# Side-chain replacements in an antibody Fv modelled against a Sphingobacteriaceae HTH domain-containing protein

The surface covered by the binder ran from the helices of the target, an HTH (helix-turn-helix) domain-containing protein from Sphingobacteriaceae, across its strands and into the adjoining loops. It was rich in arginine, with some acidic and nonpolar side chains among the basic ones.

Target sequence: MRSKINLYESLDYLISSSSTGTRKELANKFGVSERTISRYLEMMNENGAAIRYNRLKRSFCYQKPGRFIVALEFRPSI

Starting antibody Fv: VH: QVQLVQSGAEVKKPGSSVKVSCKASGYTFTSYYINWVRQAPGQGLEWMGEIDPENGNAYYNEKFKAKATITADKSTSTAYMELSSLRSEDTAVYYCARRRSPVSTYFAYWGQGTTVTVSS VL: DIQMTQSPSSLSASVGDRVTITCRASQDIDENLNWYQQKPGKAPKLLIYYADELNSGVPSRFSGSGSGTDFTFTISSLQPEDIATYFCQQDKQPPLTFGGGTKVEIK

Here is the predicted structure of the unmutated complex.
Amino acid sequence: MRSKINLYESLDYLISSSSTGTRKELANKFGVSERTISRYLEMMNENGAAIRYNRLKRSFCYQKPGRFIVALEFRPSI
Amino acid sequence: QVQLVQSGAEVKKPGSSVKVSCKASGYTFTSYYINWVRQAPGQGLEWMGEIDPENGNAYYNEKFKAKATITADKSTSTAYMELSSLRSEDTAVYYCARRRSPVSTYFAYWGQGTTVTVSS
Amino acid sequence: DIQMTQSPSSLSASVGDRVTITCRASQDIDENLNWYQQKPGKAPKLLIYYADELNSGVPSRFSGSGSGTDFTFTISSLQPEDIATYFCQQDKQPPLTFGGGTKVEIK
């Protein structure tokens, strides 16, 4: 059983350690399309991750120190 | 607002060189590659290469590697492309372009184009 | 290099007509195919990316489909302002390559 949360967490780990490889390599690693990888990266950037691709490192990298965290939360009314 | 503003039209003689500029504004210059695309009169579009303005590394279409030199100046947020040993077939409109986002590969923002005309 | 073959090279249609343009890649490019509109004297404008996703602000009469090697761009109801040349472009791998373009005119 694989969830969207697991993919975000895996991407965060790889991006934070500058070890993603190319978009194609990520797609192969996770068994998804390059389009799906791109959608995840764009969503992370829409939430402030500031990711860009660094060709020298062959990795997507955070442009500023940080971690991307996905949390599920229930907020009761009372 | 993202803008790419290019230098004006040039008329050059064969054998000379030209340097086209592309001044970026409205975003963090070093976060996005700048791409160069040419369009010869009545013809399609050809990707020439790109530069990472953060580290200054340029990457070329092999077809243009001996013709073009792509550089960037972080302090002025300006990218440049120099064309050497100009010939009549180098007559074209030259565009700079930026990707839609730092993680995308398609060009959402374009300069207005710089016409380079090579004639005797 | 990946060659992009676009057809037709030109077409004429009436306002309100459905217009279809095709693009074929010389090898499998998955969904890595973009469509641009270029009006005379202007820079290209991004319409569609990833074969079928509309760029922000692009009218819904524009659409794209396809994957692999065969791609289609459609204008569901041609408008006078759609007179332009349309280009496909692959971004699967460098060098990035464009189709030869399709000039769309009003009859």
């Amino acid at each position: 059983m694989r969830s969207k949360i697991n993919l975000y967490e895996s991407l965060d780990y790889l991006i934070s350690s500058s070890s993603t490889g190319t978009r194609k390599e990520l797609a192969n690693k996770f068994g998804v399309s390059e389009r799906t990888i791109s959608r995840y990266l764009e969503m992370m950037n829409e939430n402030g991750a500031a990711i860009r691709y660094n060709r020298l490192k062959r990795s997507f990298c955070y442009q500023k120190p940080g971690r991307f965290i996905v949390a599920l939360e229930f907020r009761p009314s009372i | 607002q993202v803008q790419l503003v290019q230098s004006g039209a040039e008329v050059k003689k064969p054998g000379s060189s030209v340097k086209v500029s592309c001044k970026a504004s409205g975003y963090t210059f070093t976060s996005y590659y700048i791409n160069w695309v040419r369009q010869a009169p009545g013809q399609g579009l050809e990707w020439m290469g790109e530069i990472d303005p953060e580290n200054g590394n340029a990457y070329y279409n092999e077809k243009f590697k001996a013709k073009a030199t792509i550089t960037a100046d972080k302090s002025t947020s300006t990218a440049y492309m120099e064309l050497s040993s100009l010939r009549s077939e180098d007559t074209a409109v030259y565009y700079c372009a930026r990707r839609r986002s730092p993680v995308s590969t398609y060009f959402a923002y374009w300069g207005q184009g710089t016409t380079v005309t090579v004639s005797s | 290099d990946i060659q992009m073959t676009q057809s037709p090279s030109s077409l004429s249609a009436s306002v309100g007509d459905r217009v279809t343009i095709t693009c074929r890649a010389s090898q499998d490019i998955d969904e890595n195919l973009n469509w641009y509109q270029q009006k005379p004297g202007k820079a290209p404008k991004l319409l569609i990316y990833y074969a079928d996703e509309l760029n922000s602000g692009v009218p819904s009469r524009f659409s794209g489909s396809g994957s692999g090697t065969d791609f289609t761009f459609t204008i569901s109801s041609l408008q006078p302002e759609d007179i332009a040349t349309y280009f496909c472009q692959q971004d699967k791998q460098p060098p990035l390559t464009f189709g030869g373009g399709t000039k769309v005119e009003i009859k």

The prefixes H: and L: mark the binder's heavy and light chains, and residues without a prefix belong to the target. Numbering is sequential along each chain and follows no antibody scheme. Every structure and outcome below reflects a computed view of the interface, and none was measured at the bench. Each candidate was compared with the parent sequence, meaning the best design up to that point.

## H:Val103→Leu

In CDR-H3, H:Val103 rested against Leu41, Glu42, Ile51 and Phe60, and its backbone hydrogen-bonded to Arg23. Carrying leucine there, the binder was predicted to attach far less firmly. The complex could not be modelled with confidence, so the new contacts were unknown. Leucine is also nonpolar, which suggested that its extra length or different branching was the difficulty.

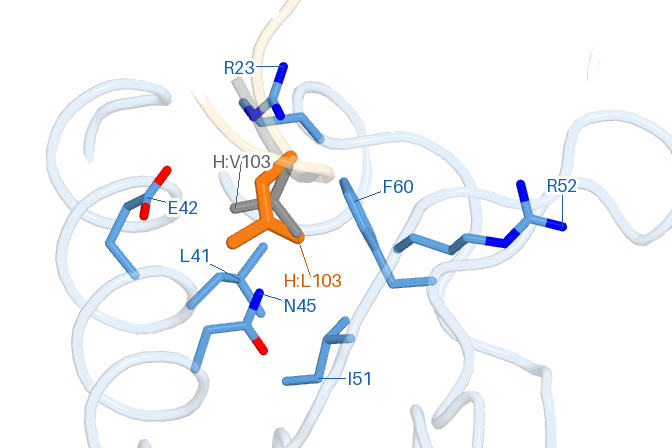
H:Val103→Leu is shown with the old side chain in gray, the new one in orange, and target residues including Leu41, Glu42, Ile51 and Phe60 in blue. Dashes in these pictures mark polar contacts in a single prediction; the text goes by what most predictions agree on, which may be fewer bonds.

## L:Lys92→Glu

L:Lys92, in CDR-L3, formed a salt bridge with Glu34 while lying near the like charge of Lys24. Reversing its charge left predicted binding about unchanged, and the parent sequence was kept. The glutamate paired with Lys24 but sat close to Glu34, apparently exchanging one mix of attraction and repulsion for another.

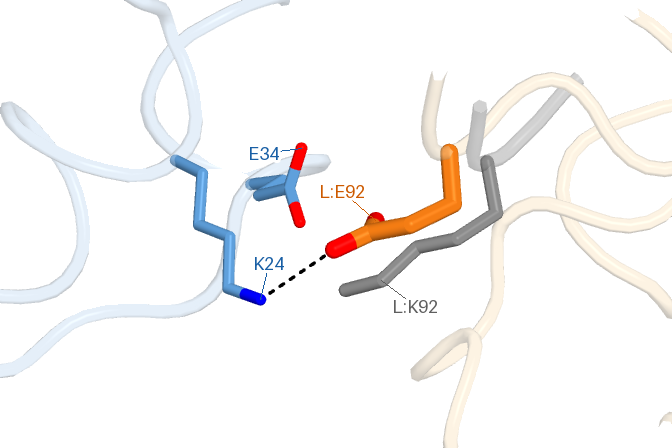
L:Lys92→Glu is shown with Lys24 and Glu34.

## H:Tyr106→Phe

H:Tyr106, in CDR-H3, only grazed Glu42. Against the target, the phenylalanine candidate was predicted to perform on par with the parent sequence, and it was not adopted. The ring made no lasting target contact without its hydroxyl, a group that had probably contributed little.

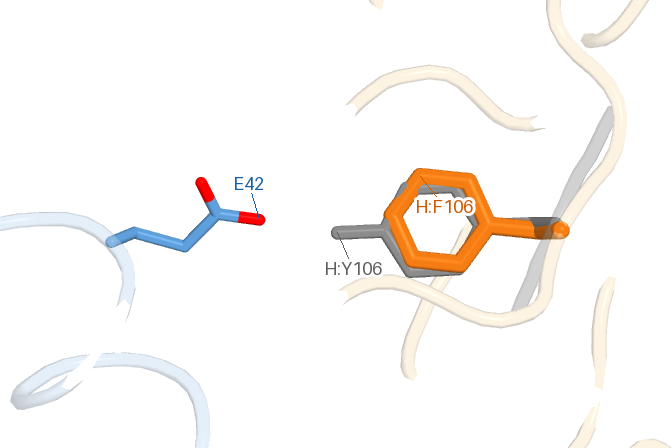
H:Tyr106→Phe is shown with Glu42.

## H:Val103→Asn

This replacement put a polar amide where valine had met Leu41, Glu42, Ile51 and Phe60. It made computed binding far weaker. No reliable placement of the binder emerged. Asparagine is close to valine in size, but its amide needs hydrogen-bond partners that this largely nonpolar patch may not have offered.

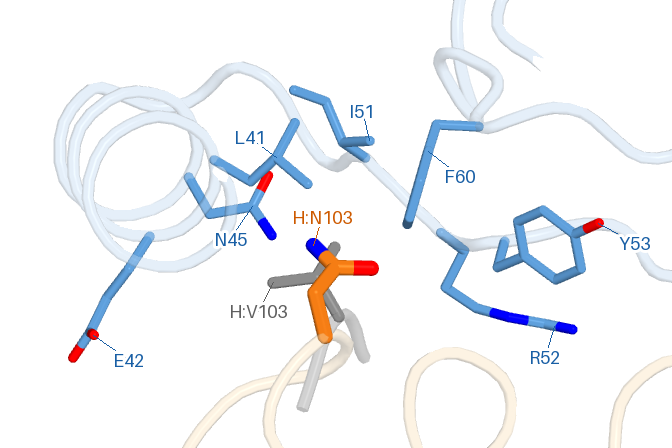
H:Val103→Asn is shown with target residues including Leu41, Glu42, Ile51 and Phe60.

## L:Asp52→Asn

L:Asp52, in CDR-L2, formed a salt bridge with Arg35. When assessed with asparagine there, the modelled binder performed like the parent sequence, which was retained. A hydrogen bond to Arg35 took the place of the salt bridge. The charge may have been dispensable because L:Glu31 and L:Glu53 also paired with that arginine.

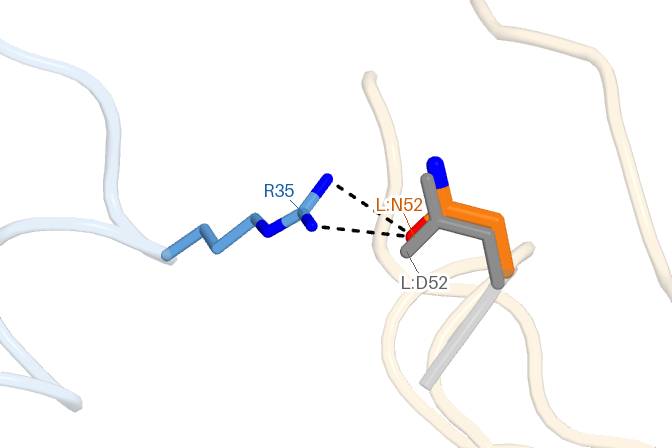
L:Asp52→Asn is shown with Arg35.

## H:Val103→His

Histidine brought an imidazole ring to the place where H:Val103 lay between helix residues Leu41 and Glu42 and strand residues Ile51 and Phe60. With this replacement, binding was expected to fall sharply relative to the parent sequence. The binding arrangement was too uncertain for contacts to be assigned. Both the bulk and the polarity of the ring could have been responsible.

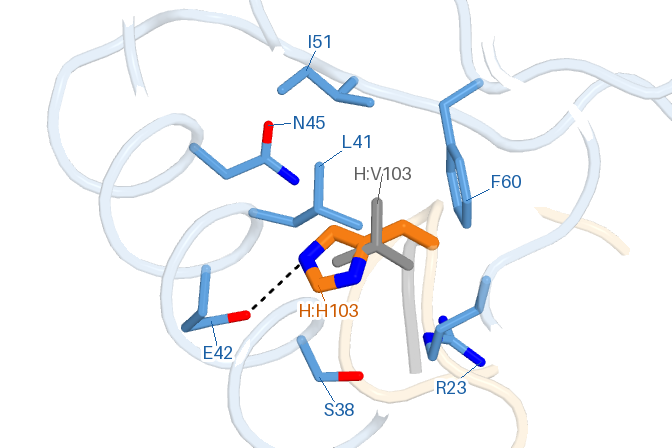
H:Val103→His is shown with target residues including Arg23, Leu41, Ile51 and Phe60.

## H:Val103→Glu

The neighbours of H:Val103 included the acidic Glu42 as well as Leu41, Ile51 and Phe60. Carrying glutamate at this position, the binder was predicted to hold the target much less firmly. It had no dependable modelled orientation. Burying a longer, charged side chain beside another carboxylate would plausibly be costly, even on a mostly basic surface.

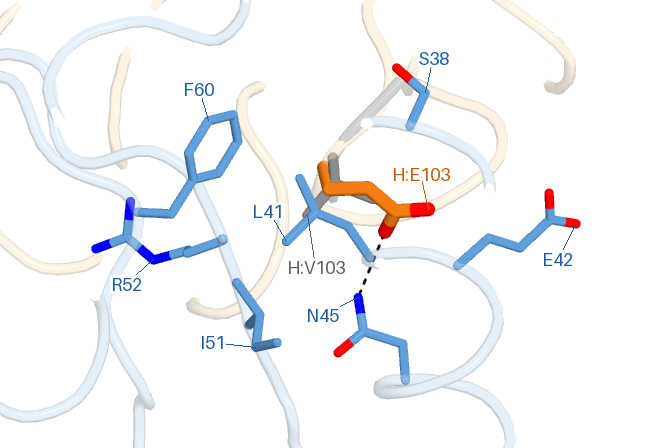
H:Val103→Glu is shown with target residues including Leu41, Glu42, Ile51 and Arg52.

## H:Tyr33→Val

In CDR-H1, H:Tyr33 lay against Arg55 and hydrogen-bonded to the backbone of Tyr53 and Arg55. Replacing it with valine greatly weakened predicted binding. No trustworthy model of the complex resulted. Valine is short and has no hydroxyl, so it presumably could neither bond to the target backbone nor offer the arginine a broad face.

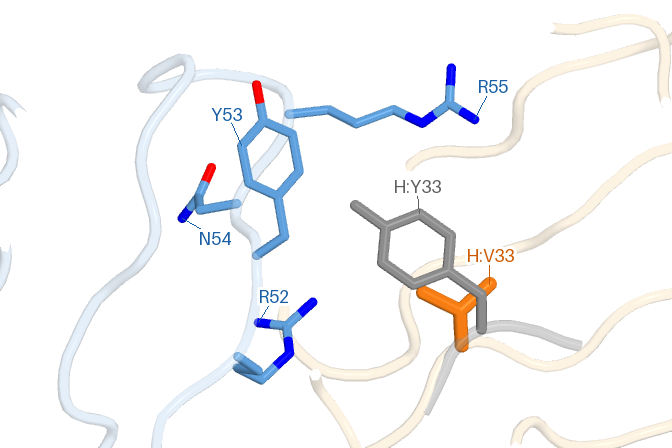
H:Tyr33→Val is shown with Arg52, Tyr53, Asn54 and Arg55.

## L:Asp30→Arg

L:Asp30, in CDR-L1, sat near Glu34, another negative charge. Against the target, the arginine candidate was computed to perform worse than the parent sequence. L:Arg30 formed a salt bridge with Glu34 and L:Asn32 gained a hydrogen bond to it, but L:Lys92 lost its own salt bridge to that glutamate. The arginine thus seemed to displace an existing partner, while adding positive charge against an already basic surface.

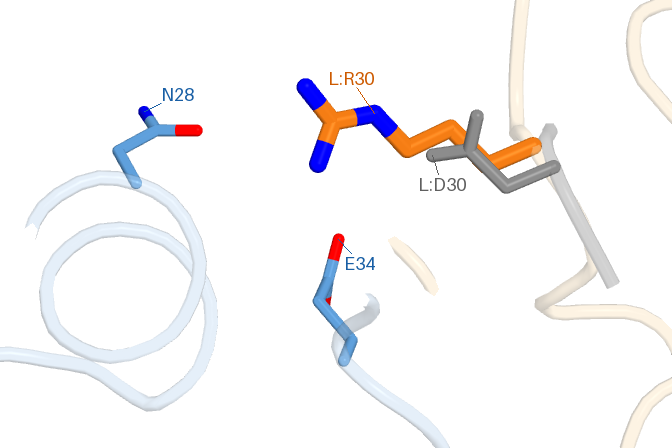
L:Asp30→Arg is shown with Asn28 and Glu34.

## H:Val103→Tyr

Tyrosine placed a large aromatic group where H:Val103 had fitted against Leu41, Glu42, Ile51 and Phe60. The replacement made predicted binding much weaker. The binder's position on the target was again unresolved. Together with the leucine, asparagine, histidine and glutamate results, this suggested a snug site suited to a compact nonpolar side chain.

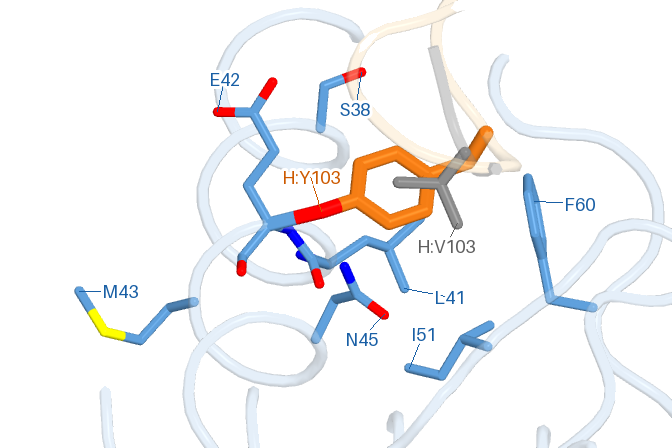
H:Val103→Tyr is shown with target residues including Ser38, Leu41, Glu42, Ile51 and Phe60.

## H:Ser31→Asp

H:Ser31, in CDR-H1, hydrogen-bonded to Gln63 in a target loop. Assessed with aspartate there, the binder was predicted to underperform the parent sequence. The bond to Gln63 disappeared, the aspartate made only marginal contact with Arg52, and H:Glu54 lost its salt bridge to that arginine. Another acid near H:Asp52 and H:Glu54 may have disturbed their arrangement without finding a firm partner of its own.

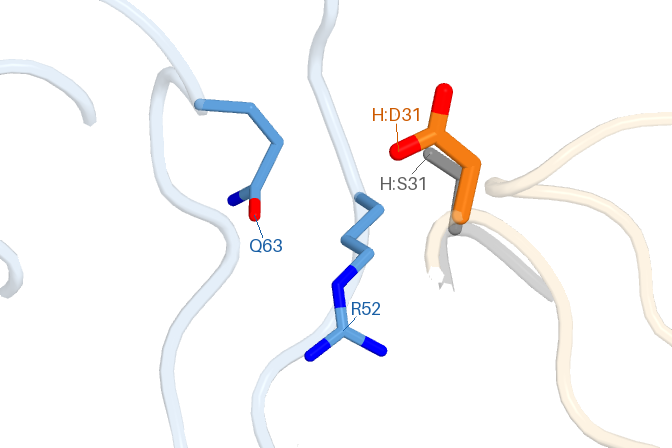
H:Ser31→Asp is shown with Arg52 and Gln63.

## H:Tyr33→Leu

Leucine kept some nonpolar bulk where H:Tyr33 had supported Arg55 and bonded to the backbone of Tyr53 and Arg55. For this candidate, binding was expected to drop far below that of the parent sequence. The model was too doubtful to show new contacts. As with valine, nonpolar character alone appeared unable to stand in for the ring and its hydroxyl.

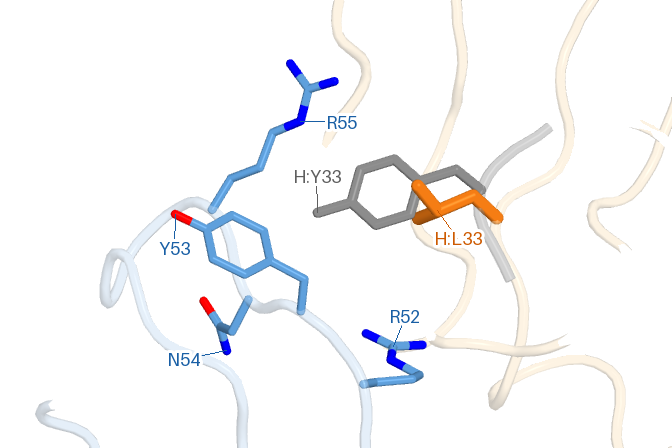
H:Tyr33→Leu is shown with Arg52, Tyr53, Asn54 and Arg55.

## L:Leu96→Lys

L:Leu96, in CDR-L3, had no persistent contact with the target. Carrying lysine there, the binder was predicted to attach more firmly, and this candidate became the parent sequence. The lysine made no persistent target contact either, so the contacts did not explain the gain.

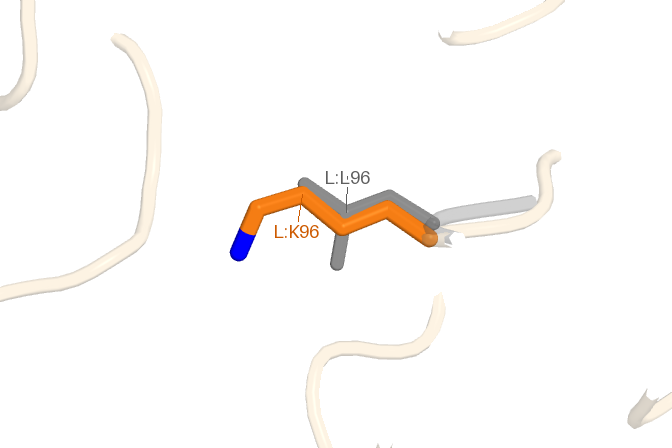
L:Leu96→Lys is shown with no target residue near enough to be drawn.

## L:Glu31→Asp

L:Glu31, in CDR-L1, formed a salt bridge with Arg35. Shortening it to aspartate left computed binding essentially unchanged, and the replacement was not carried forward. The salt bridge persisted, perhaps because the long, flexible arginine could accommodate either acid.

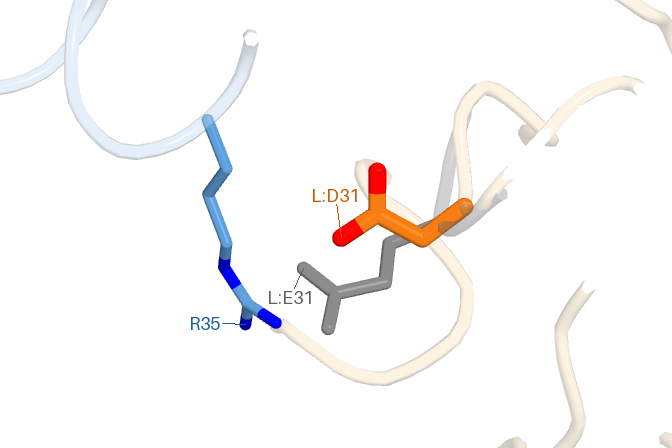
L:Glu31→Asp is shown with Arg35.

## H:Tyr33→Glu

Glutamate introduced a negative charge where H:Tyr33 had contacted Arg55 and the backbone of Tyr53. Against the target, this candidate was predicted to perform far worse than the parent sequence. H:Glu33 formed a salt bridge with Arg52 in place of the tyrosine's contacts, and the backbones of H:Thr30 and H:Ser31 gained hydrogen bonds to the same arginine. Meanwhile, H:Glu54 no longer lay against Arg52, and L:Tyr50 lost a backbone hydrogen bond to Arg35. Like valine and leucine, glutamate probably suffered from the loss of the tyrosine's particular fit, which the new polar contacts did not offset.

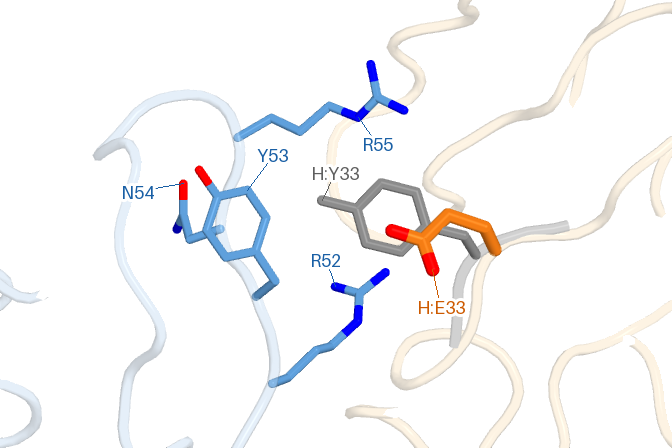
H:Tyr33→Glu is shown with Arg52, Tyr53, Asn54 and Arg55.

## L:Lys92→Glu alongside L:Lys96

L:Lys92 still paired with Glu34 and lay near Lys24 in the parent sequence, which now contained L:Lys96. In this setting, glutamate made predicted binding stronger, and the candidate became the new parent sequence. L:Glu92 again paired with Lys24 and sat near Glu34, but this time L:Asp30 also gained a salt bridge to Lys24. Because the same replacement had been neutral alongside L:Leu96, its benefit appeared to depend on L:Lys96, possibly through the charge balance of the loop.

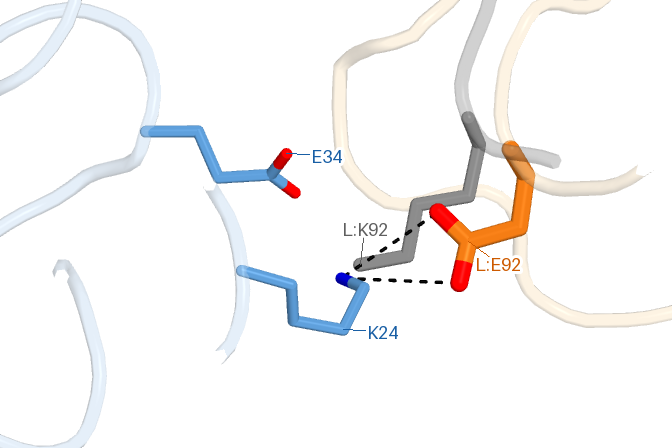
L:Lys92→Glu is shown with Lys24 and Glu34.

## L:Pro94→Glu

L:Pro94, in CDR-L3, only brushed Arg55. When assessed with glutamate there, the modelled binder outperformed the parent sequence and took its place. L:Glu94 formed a salt bridge with Arg55, which was already engaged by H:Tyr33, H:Glu50 and H:Tyr59. The added charge pairing was the likely source of the gain, although removing proline may also have let the loop adjust.

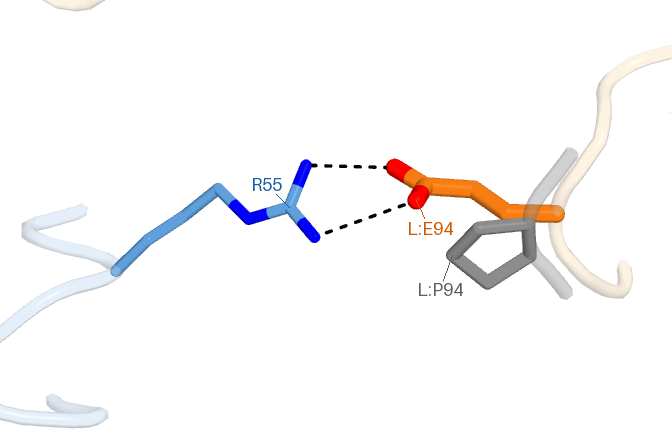
L:Pro94→Glu is shown with Arg55.

## L:Glu92→Gln

L:Glu92 formed a salt bridge with Lys24 while lying near the like charge of Glu34. With glutamine in its place, binding was expected to stay about level with that of the parent sequence, so glutamate was kept. Glutamine hydrogen-bonded to Lys24, and the salt bridge from L:Asp30 to Lys24 was lost. Relief of the repulsion from Glu34 may have balanced the lost salt bridges, or the earlier gain may have come mainly from removing L:Lys92.

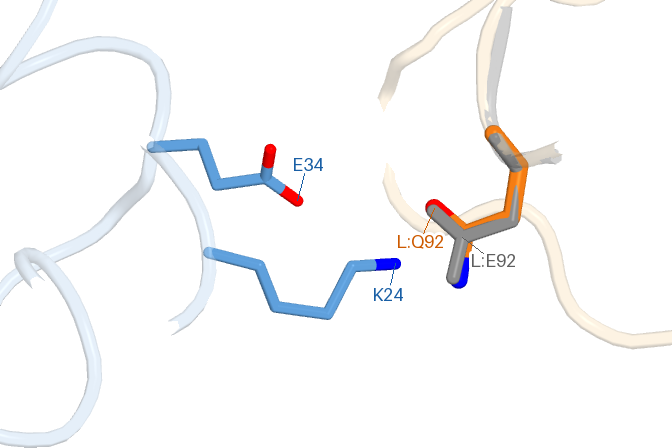
L:Glu92→Gln is shown with Lys24 and Glu34.

## The design combining L:Lys92→Glu, L:Pro94→Glu and L:Leu96→Lys

The best design carried these three CDR-L3 replacements and an unchanged heavy chain. It was predicted to bind far better than the starting Fv, and its interface was modelled with confidence.

Final sequence: VH: QVQLVQSGAEVKKPGSSVKVSCKASGYTFTSYYINWVRQAPGQGLEWMGEIDPENGNAYYNEKFKAKATITADKSTSTAYMELSSLRSEDTAVYYCARRRSPVSTYFAYWGQGTTVTVSS VL: DIQMTQSPSSLSASVGDRVTITCRASQDIDENLNWYQQKPGKAPKLLIYYADELNSGVPSRFSGSGSGTDFTFTISSLQPEDIATYFCQQDEQEPKTFGGGTKVEIK

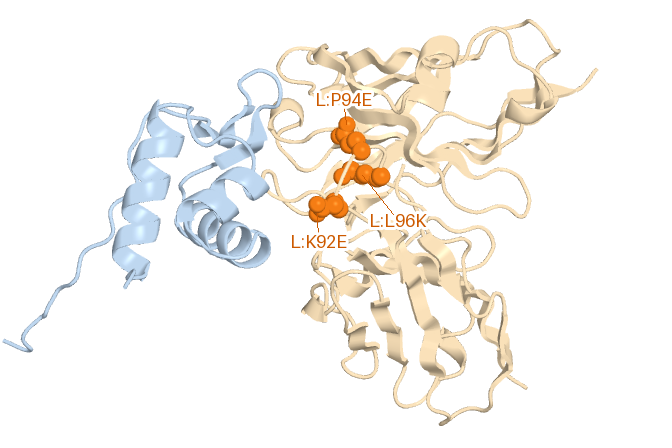
The whole final complex is shown with the target in pale blue, the binder in pale orange, and the side chains that differ from the start as orange spheres.

## What the predictions favored against this target

Of the positions varied, H:Val103 and H:Tyr33 appeared to carry the interface. The predictions favored a compact nonpolar valine against Leu41, Ile51 and Phe60, and a tyrosine able to lie against Arg55 while bonding to the target backbone. Every replacement tried at either position brought a large predicted loss, even the conservative change from valine to leucine.

Around these anchors, the predictions favored acidic or polar partners for the target's basic residues. In the best design, H:Glu50 and L:Glu94 paired with Arg55, H:Asp52 with Arg52, and L:Glu31, L:Asp52 and L:Glu53 with Arg35. The Arg35 group tolerated a shorter acid or a neutral amide at the positions tested. L:Lys96 was preferred to leucine for reasons the contacts did not reveal. In its presence, L:Glu92 suited the site near Lys24 better than lysine, and glutamine later served about as well.

The predictions argued against altering either anchor and against adding charge at the expense of existing contacts, as happened with L:Arg30, H:Asp31 and H:Glu33. A new salt bridge was not enough by itself, and the clearest case for one was L:Glu94, which reached an arginine from a position that had little contact to lose.